# Designing a nanobody against a Propionispora hemerythrin-like protein

The target is a hemerythrin-like metal-binding domain protein from Propionispora.

Target sequence: MPFIEWNEEMVFEIADIDAHHEKLVDLINTLYERVFECENLEQERELTGHILRELRDYAIYHFSAEEELLKECHYPAYREHKREHDQFISRVGELSEEYSRGEPVLSFPTFMFLKNWLVDHILRKDSDYVAYVKKDTEL

Starting nanobody, numbered sequentially like the target: QVQLVESGGGLVQAGGSLRLSCAASGISVRYYNMAWYRQDPGKQRALVARIFIFGYKQYDDSVKGRFTISRDNAKNTVHLQMNSLKPEDTAVYYCNARDPVTKEQYWGQGTQVTVSS

Backbone model:
């Protein structure tokens, strides 16, 4: 059973958005598996660090694409939405740097943070903007 | 090296149709916000249509219902289907790609669209 279960409540039926969210979920699940379920700890450290950096880079890409859409659609809560994105990117960046220095930052509480933040953001914040932009754009 | 190459422009009678194509190399169009802009002599380029990374489409009010932007990720192309053309649509049309992370933009050379009465 994966650490984050993809479920129907997270699906917007907009293929590119859903694919981006599935990729973020997949990266966190892969990272979890590497930390808690792999047997070759030392060889896995470099690869685990790479996956953590990939999570950060993909989150930056995904959030930047969202922010451009929201800005161009004049989404009223744009600044609040961007602030949440910036906070998450900052936290993942810190985790990546701390991990590369050998710090034991990939703990179960860290994964609970990643899971809870992502799921809540998708279910609450992203659903709000998807409803808004459908009124002013076409698919 | 990023290149955007437009084609499909030309002379057409009012009420006619044209299909502009933009072939990209050096980037994959699926990862960029892609757009068509127009430029009138002595003016700045103005947005005509945009297709966002997520697939949402945005149009200038003057072309809504007449123009359709689309993206073919497999062929790495972007298109502008221009229907019910009017003389006011006469302009040079440019393909644009915008990187959502760096904010850098790439432009094609432009293709002339001329609509006669």
């Amino acid at each position: 059973m994966p650490f984050i279960e993809w479920n129907e409540e997270m699906v917007f039926e907009i293929a590119d958005i859903d694919a981006h969210h599935e990729k973020l979920v997949d990266l966190i699940n892969t990272l979890y598996e590497r930390v808690f379920e792999c047997e070759n700890l030392e060889q896995e450290r470099e690869l685990t660090g790479h996956i953590l950096r990939e999570l950060r880079d993909y989150a930056i890409y995904h959030f930047s694409a969202e922010e451009e859409l929201l800005k161009e659609c004049h989404y009223p809560a744009y600044r609040e939405h961007k602030r949440e994105h910036d906070q998450f990117i900052s936290r993942v960046g810190e985790l990546s740097e701390e991990y590369s220095r050998g710090e034991p930052v990939l703990s179960f509480p860290t994964f609970m943070f990643l899971k809870n933040w992502l799921v809540d953001h998708i279910l609450r914040k992203d659903s709000d903007y998807v409803a808004y932009v459908k009124k002013d754009t076409e698919l | 090296q990023v290149q955007l190459v437009e084609s499909g422009g030309g002379l057409v009678q009012a009420g006619g149709s044209l299909r502009l194509s933009c072939a990209a190399s050096g980037i994959s169009v699926r990862y960029y916000n892609m757009a068509w802009y127009r430029q009138d002599p002595g003016k700045q380029r103005a947005l005509v249509a945009r297709i966002f990374i997520f697939g949402y489409k945005q149009y200038d009010d003057s072309v809504k219902g007449r123009f359709t932007i689309s993206r073919d990720n497999a062929k790495n192309t972007v298109h502008l289907q221009m229907n019910s053309l009017k003389p006011e649509d006469t302009a040079v049309y440019y393909c644009n790609a915008r990187d959502p992370v760096t904010k850098e933009q790439y432009w094609g050379q432009g293709t002339q669209v001329t609509v006669s009465s």

All structures and binding changes here are computed predictions, not experimental observations.

## The binder's aromatic residues and CDR3

Problem: Binder F52 rests against target L69 and E72. What is the likely effect of F to Y at position 52?

Solution: Likely a large loss in binding. No reliable pose emerges; perhaps the added hydroxyl fits poorly here.

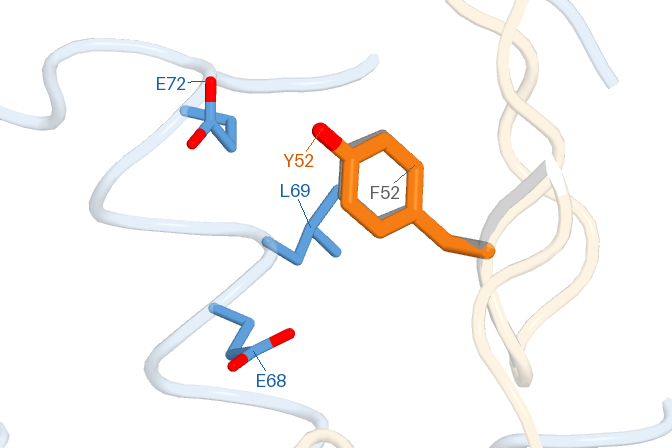
F to Y at position 52, overlaid on the parent pose near target L69 and E72, with the old side chain gray, the new orange and the target blue. Dashes in these pictures mark polar contacts in a single prediction; a bond that most other predictions lack is treated as absent in the text.

Problem: Binder Y31 touches target Y61, while Y56 lies against L69, V133, T137 and L139. Does binding drop with Y to L at position 31 and Y to D at position 56?

Solution: Yes, predicted binding falls sharply, leaving the pose uncertain. Aspartate probably suits that greasy patch poorly, though either replacement could be responsible.

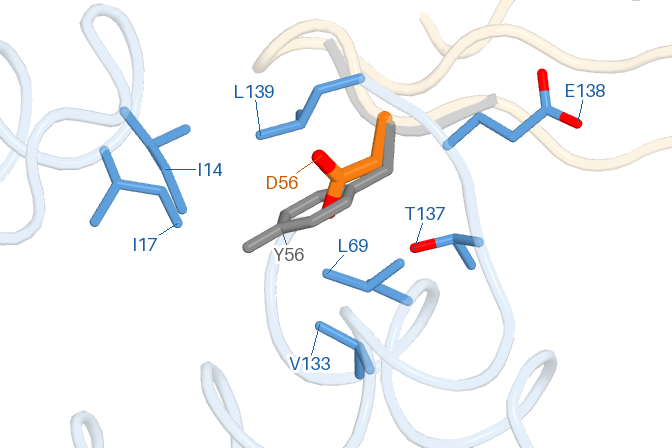
Y to D at position 56, overlaid on the parent pose near target L69, V133 and L139.

Problem: Binder D99 has no stable target contact. True or false: D to H at position 99 favors binding.

Solution: False; it is predicted to strongly disfavor binding, with no dependable pose. Contacts do not explain this, but D99 might support CDR3's shape.

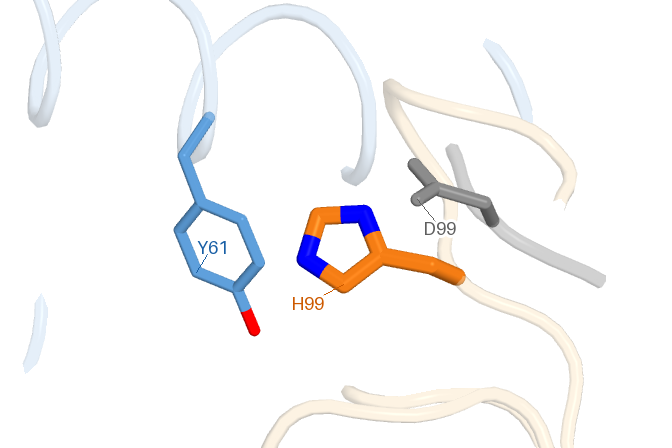
D to H at position 99, with target Y61.

Problem: Binder F54 nestles among target D16, I17, H20, H62, A65 and E66. Is F to Y at position 54 beneficial, detrimental or neutral?

Solution: Highly detrimental in the model, which finds no convincing pose. The pocket may lack room for a hydroxyl.

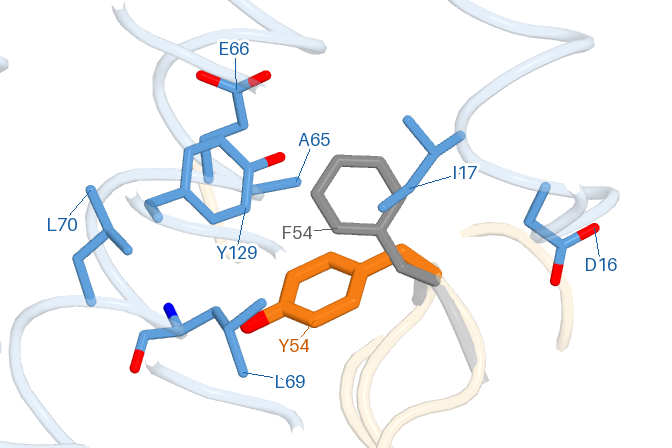
F to Y at position 54, overlaid on the parent pose near target D16, I17 and E66.

Problem: Those same binder rings meet target L69 and E72 (F52) and the pocket around I17 and A65 (F54). What should we expect from F to L at position 52 with F to V at position 54?

Solution: Likely a large loss, with the pose unresolved. Shrinking both may remove too much packing, though their effects cannot be separated.

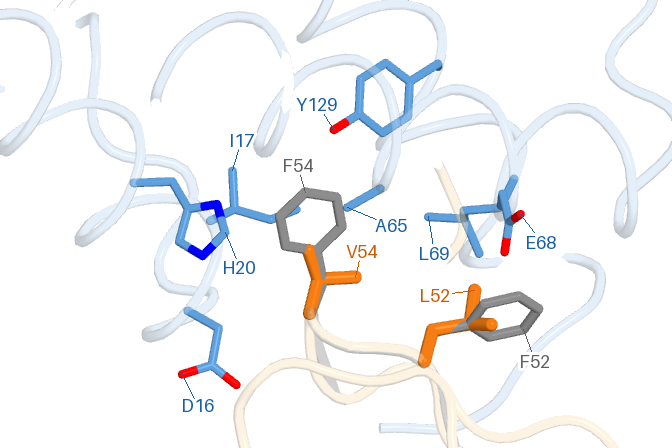
F to L at position 52 and F to V at position 54, overlaid on the parent pose near target I17, A65 and L69.

## The acidic rim and its neighbors

Problem: Binder Q58 only grazes target E72. Does Q to R at position 58 weaken binding?

Solution: No, predicted binding rises greatly, and this becomes the parent. R58 forms salt bridges with target E72 and D136 and touches T137, while binder K64 also pairs with D136. A long, positive side chain appears to complement this acidic rim.

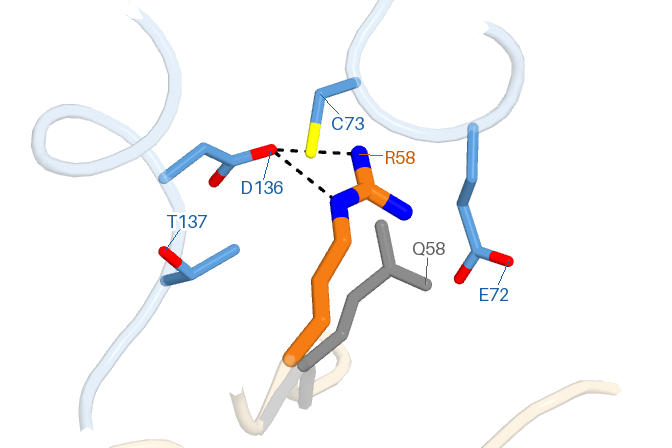
Q to R at position 58, with target E72, D136 and T137.

Problem: In the parent, N33 brushes target E68 and Y59 leans on target E138. True or false: N to H at position 33 with Y to S at position 59 helps binding.

Solution: False; predicted binding is far weaker. H33 touches target A65 and E68 and hydrogen-bonds to A65's backbone, while S59 loses steady contact. Neither replacement is isolated, but added contacts evidently guarantee nothing.

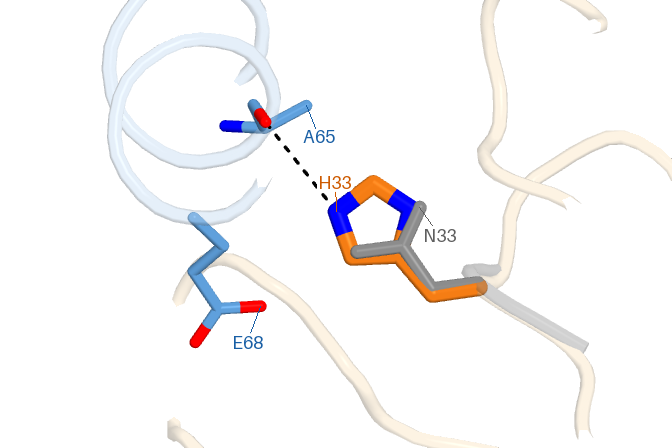
N to H at position 33, with target A65 and E68.

Problem: Binder Y31 meets target Y61, and Y56 covers I17, L69, V133, T137 and L139. Which label fits Y to R at position 31 plus Y to E at position 56: beneficial, detrimental or neutral?

Solution: Strongly detrimental by prediction, with no trustworthy pose. Burying an acid may again be costly, but position 31 also changes.

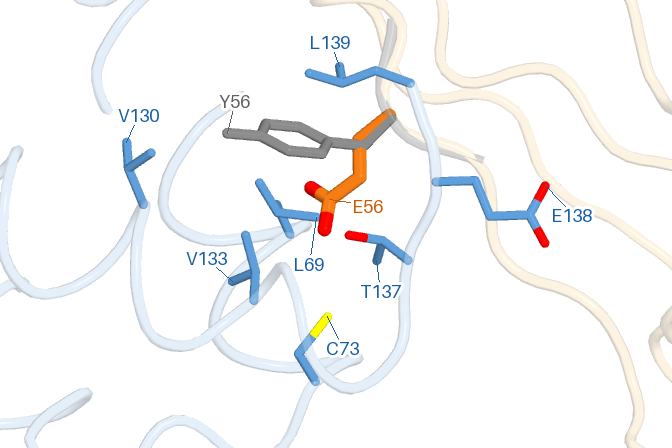
Y to E at position 56, overlaid on the parent pose near target L69, V133 and L139.

Problem: Binder K57 shares a backbone-to-backbone hydrogen bond with target E138. What is the likely effect of K to L at position 57?

Solution: Likely a loss in binding. The bond survives and leucine adds packing against E138, so contacts do not explain it. Losing positive charge near an acidic surface might.

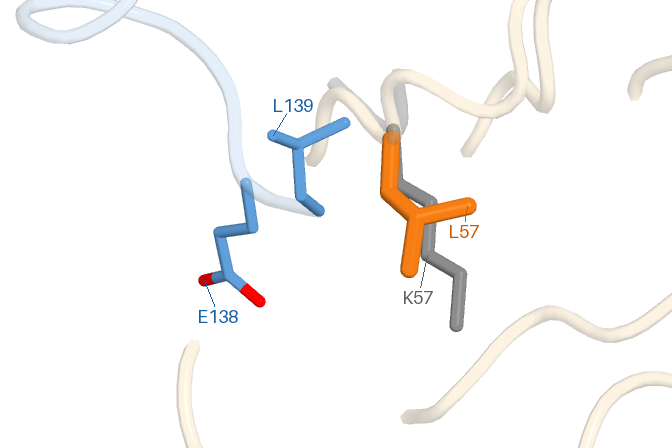
K to L at position 57, with target E138 and L139.

## The nonpolar face of CDR2

Problem: Binder I53 sits against target Y61 and A65. Does binding fall after I to V at position 53?

Solution: No, predicted binding stays about level, and the parent is kept. Valine retains A65 but loses Y61, suggesting that this contact matters little.

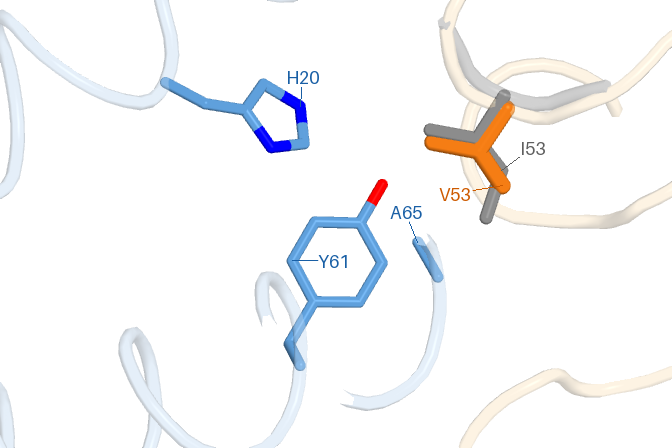
I to V at position 53, with target Y61 and A65.

Problem: Binder Y56 occupies the patch of target I17, L69, V133, T137 and L139. True or false: Y to F at position 56 favors binding.

Solution: True, the model predicts, and this is the new parent. F56 keeps those contacts and adds target I14, while binder R58 gains a hydrogen bond to E72's backbone. This largely hydrophobic patch probably prefers a ring without a hydroxyl.

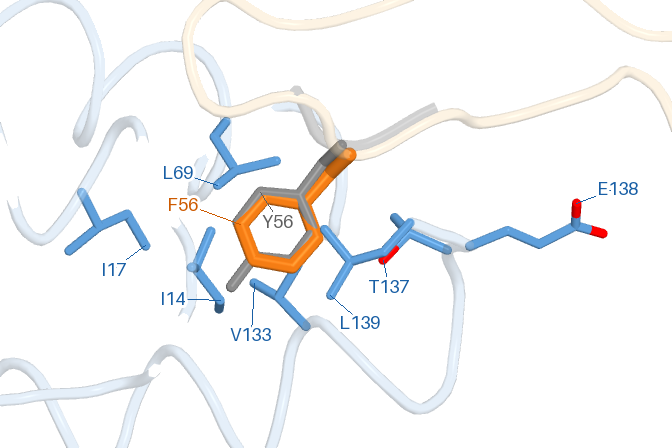
Y to F at position 56, with target I14, I17, L69 and V133.

Problem: Binder F54 contacts target D16, I17, H20, H62, A65 and E66, and Y59 contacts E138. Is F to L at position 54 with Y to N at position 59 beneficial, detrimental or neutral?

Solution: Beneficial by prediction, so both carry forward. L54 keeps I17, H20, A65 and E66, while N59 has no lasting contact. Leucine may fit where tyrosine is too large and valine perhaps too short, but neither replacement earns the credit alone.

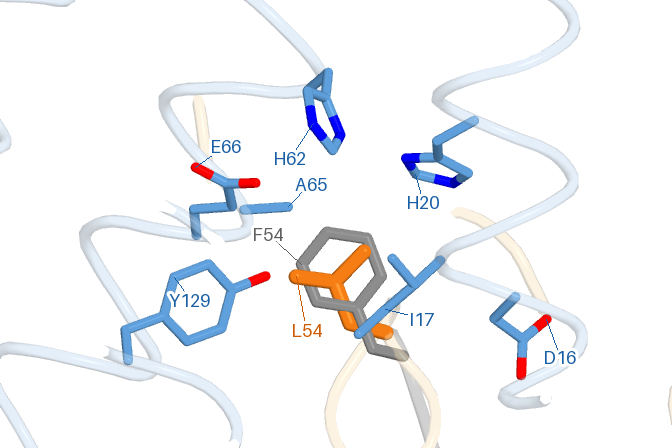
F to L at position 54, with target I17, H20, A65 and E66.

## Around target E72 and Y61

Problem: Binder R58 now touches target E72 and T137 and forms a salt bridge with D136. What should R to S at position 58 do?

Solution: Likely weaken binding. S58 hydrogen-bonds to E72, and binder N33 and P100 gain contacts with target E68. These apparently cannot replace arginine's reach and charge.

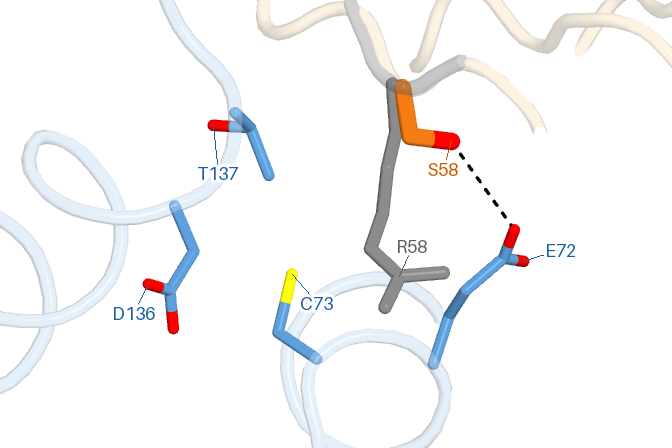
R to S at position 58, with target E72, D136 and T137.

Problem: Binder R50 lies against target E72 in a salt bridge. Does R to Y at position 50 lower binding?

Solution: Yes, predicted binding goes down. Y50 finds no steady partner, and binder P100 loses target A65. The missing charge pair is a plausible cause.

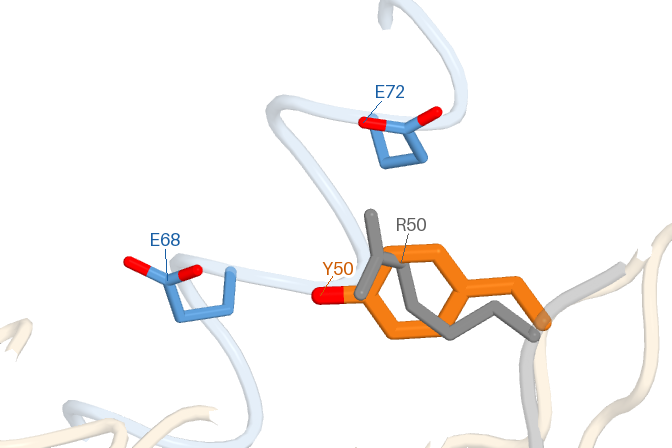
R to Y at position 50, with target E68 and E72.

Problem: Binder R50 pairs with target E72, while V101 touches I60 and Y61. True or false: R to H at position 50 with V to A at position 101 improves binding.

Solution: False; a large loss is predicted. H50 loses E72, A101 only skims I60 and S64, and binder P100 trades target Y61 for E68. Lost charge and thinner packing may both contribute.

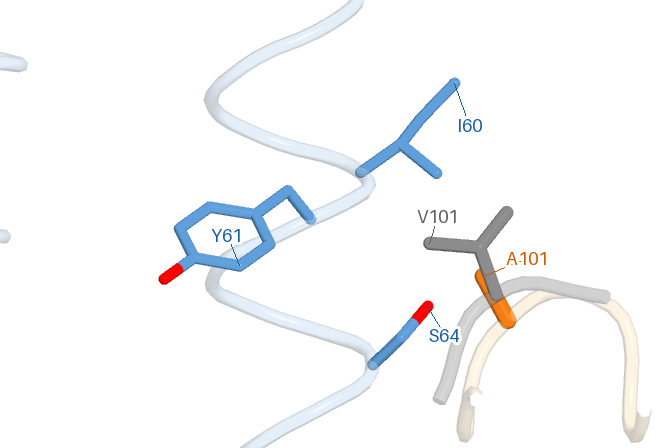
V to A at position 101, with target I60, Y61 and S64.

## What the target wants

The best design combines R58, F56, L54 and N59. It has a confidently modelled interface and far better predicted binding than the start.

Final sequence: QVQLVESGGGLVQAGGSLRLSCAASGISVRYYNMAWYRQDPGKQRALVARIFILGFKRNDDSVKGRFTISRDNAKNTVHLQMNSLKPEDTAVYYCNARDPVTKEQYWGQGTQVTVSS

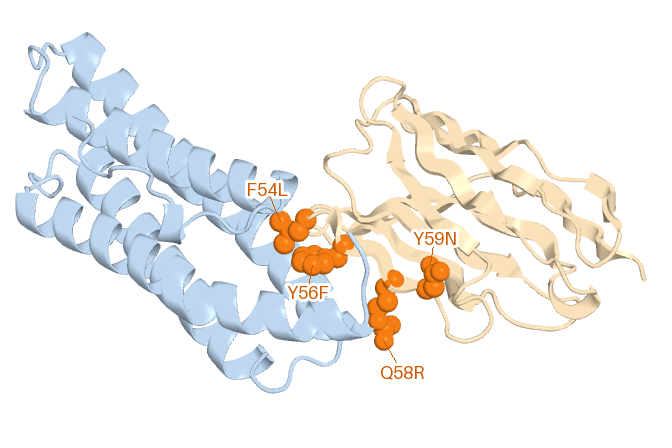
The final complex, with the target pale blue, the binder pale orange and changed side chains as orange spheres.

The predictions favor a nonpolar CDR2 bordered by positive charge. On the binder, that means F52 against target L69, leucine at 54 (tested only alongside N59) near I17 and A65, and F56 on the patch around V133. Position 53 accepts isoleucine or valine.

Long, basic side chains suit the acidic rim: binder R50 pairs with target E72, and R58 and K64 with D136. Binder R98 and K103 meet target E68, and P100 and V101 cover Y61, though none of these CDR3 residues is tested alone.

The predictions argue against tyrosine at binder positions 52 and 54, giving up the charge at 50, 57 or 58, histidine at 99 and, less certainly, acids at 56.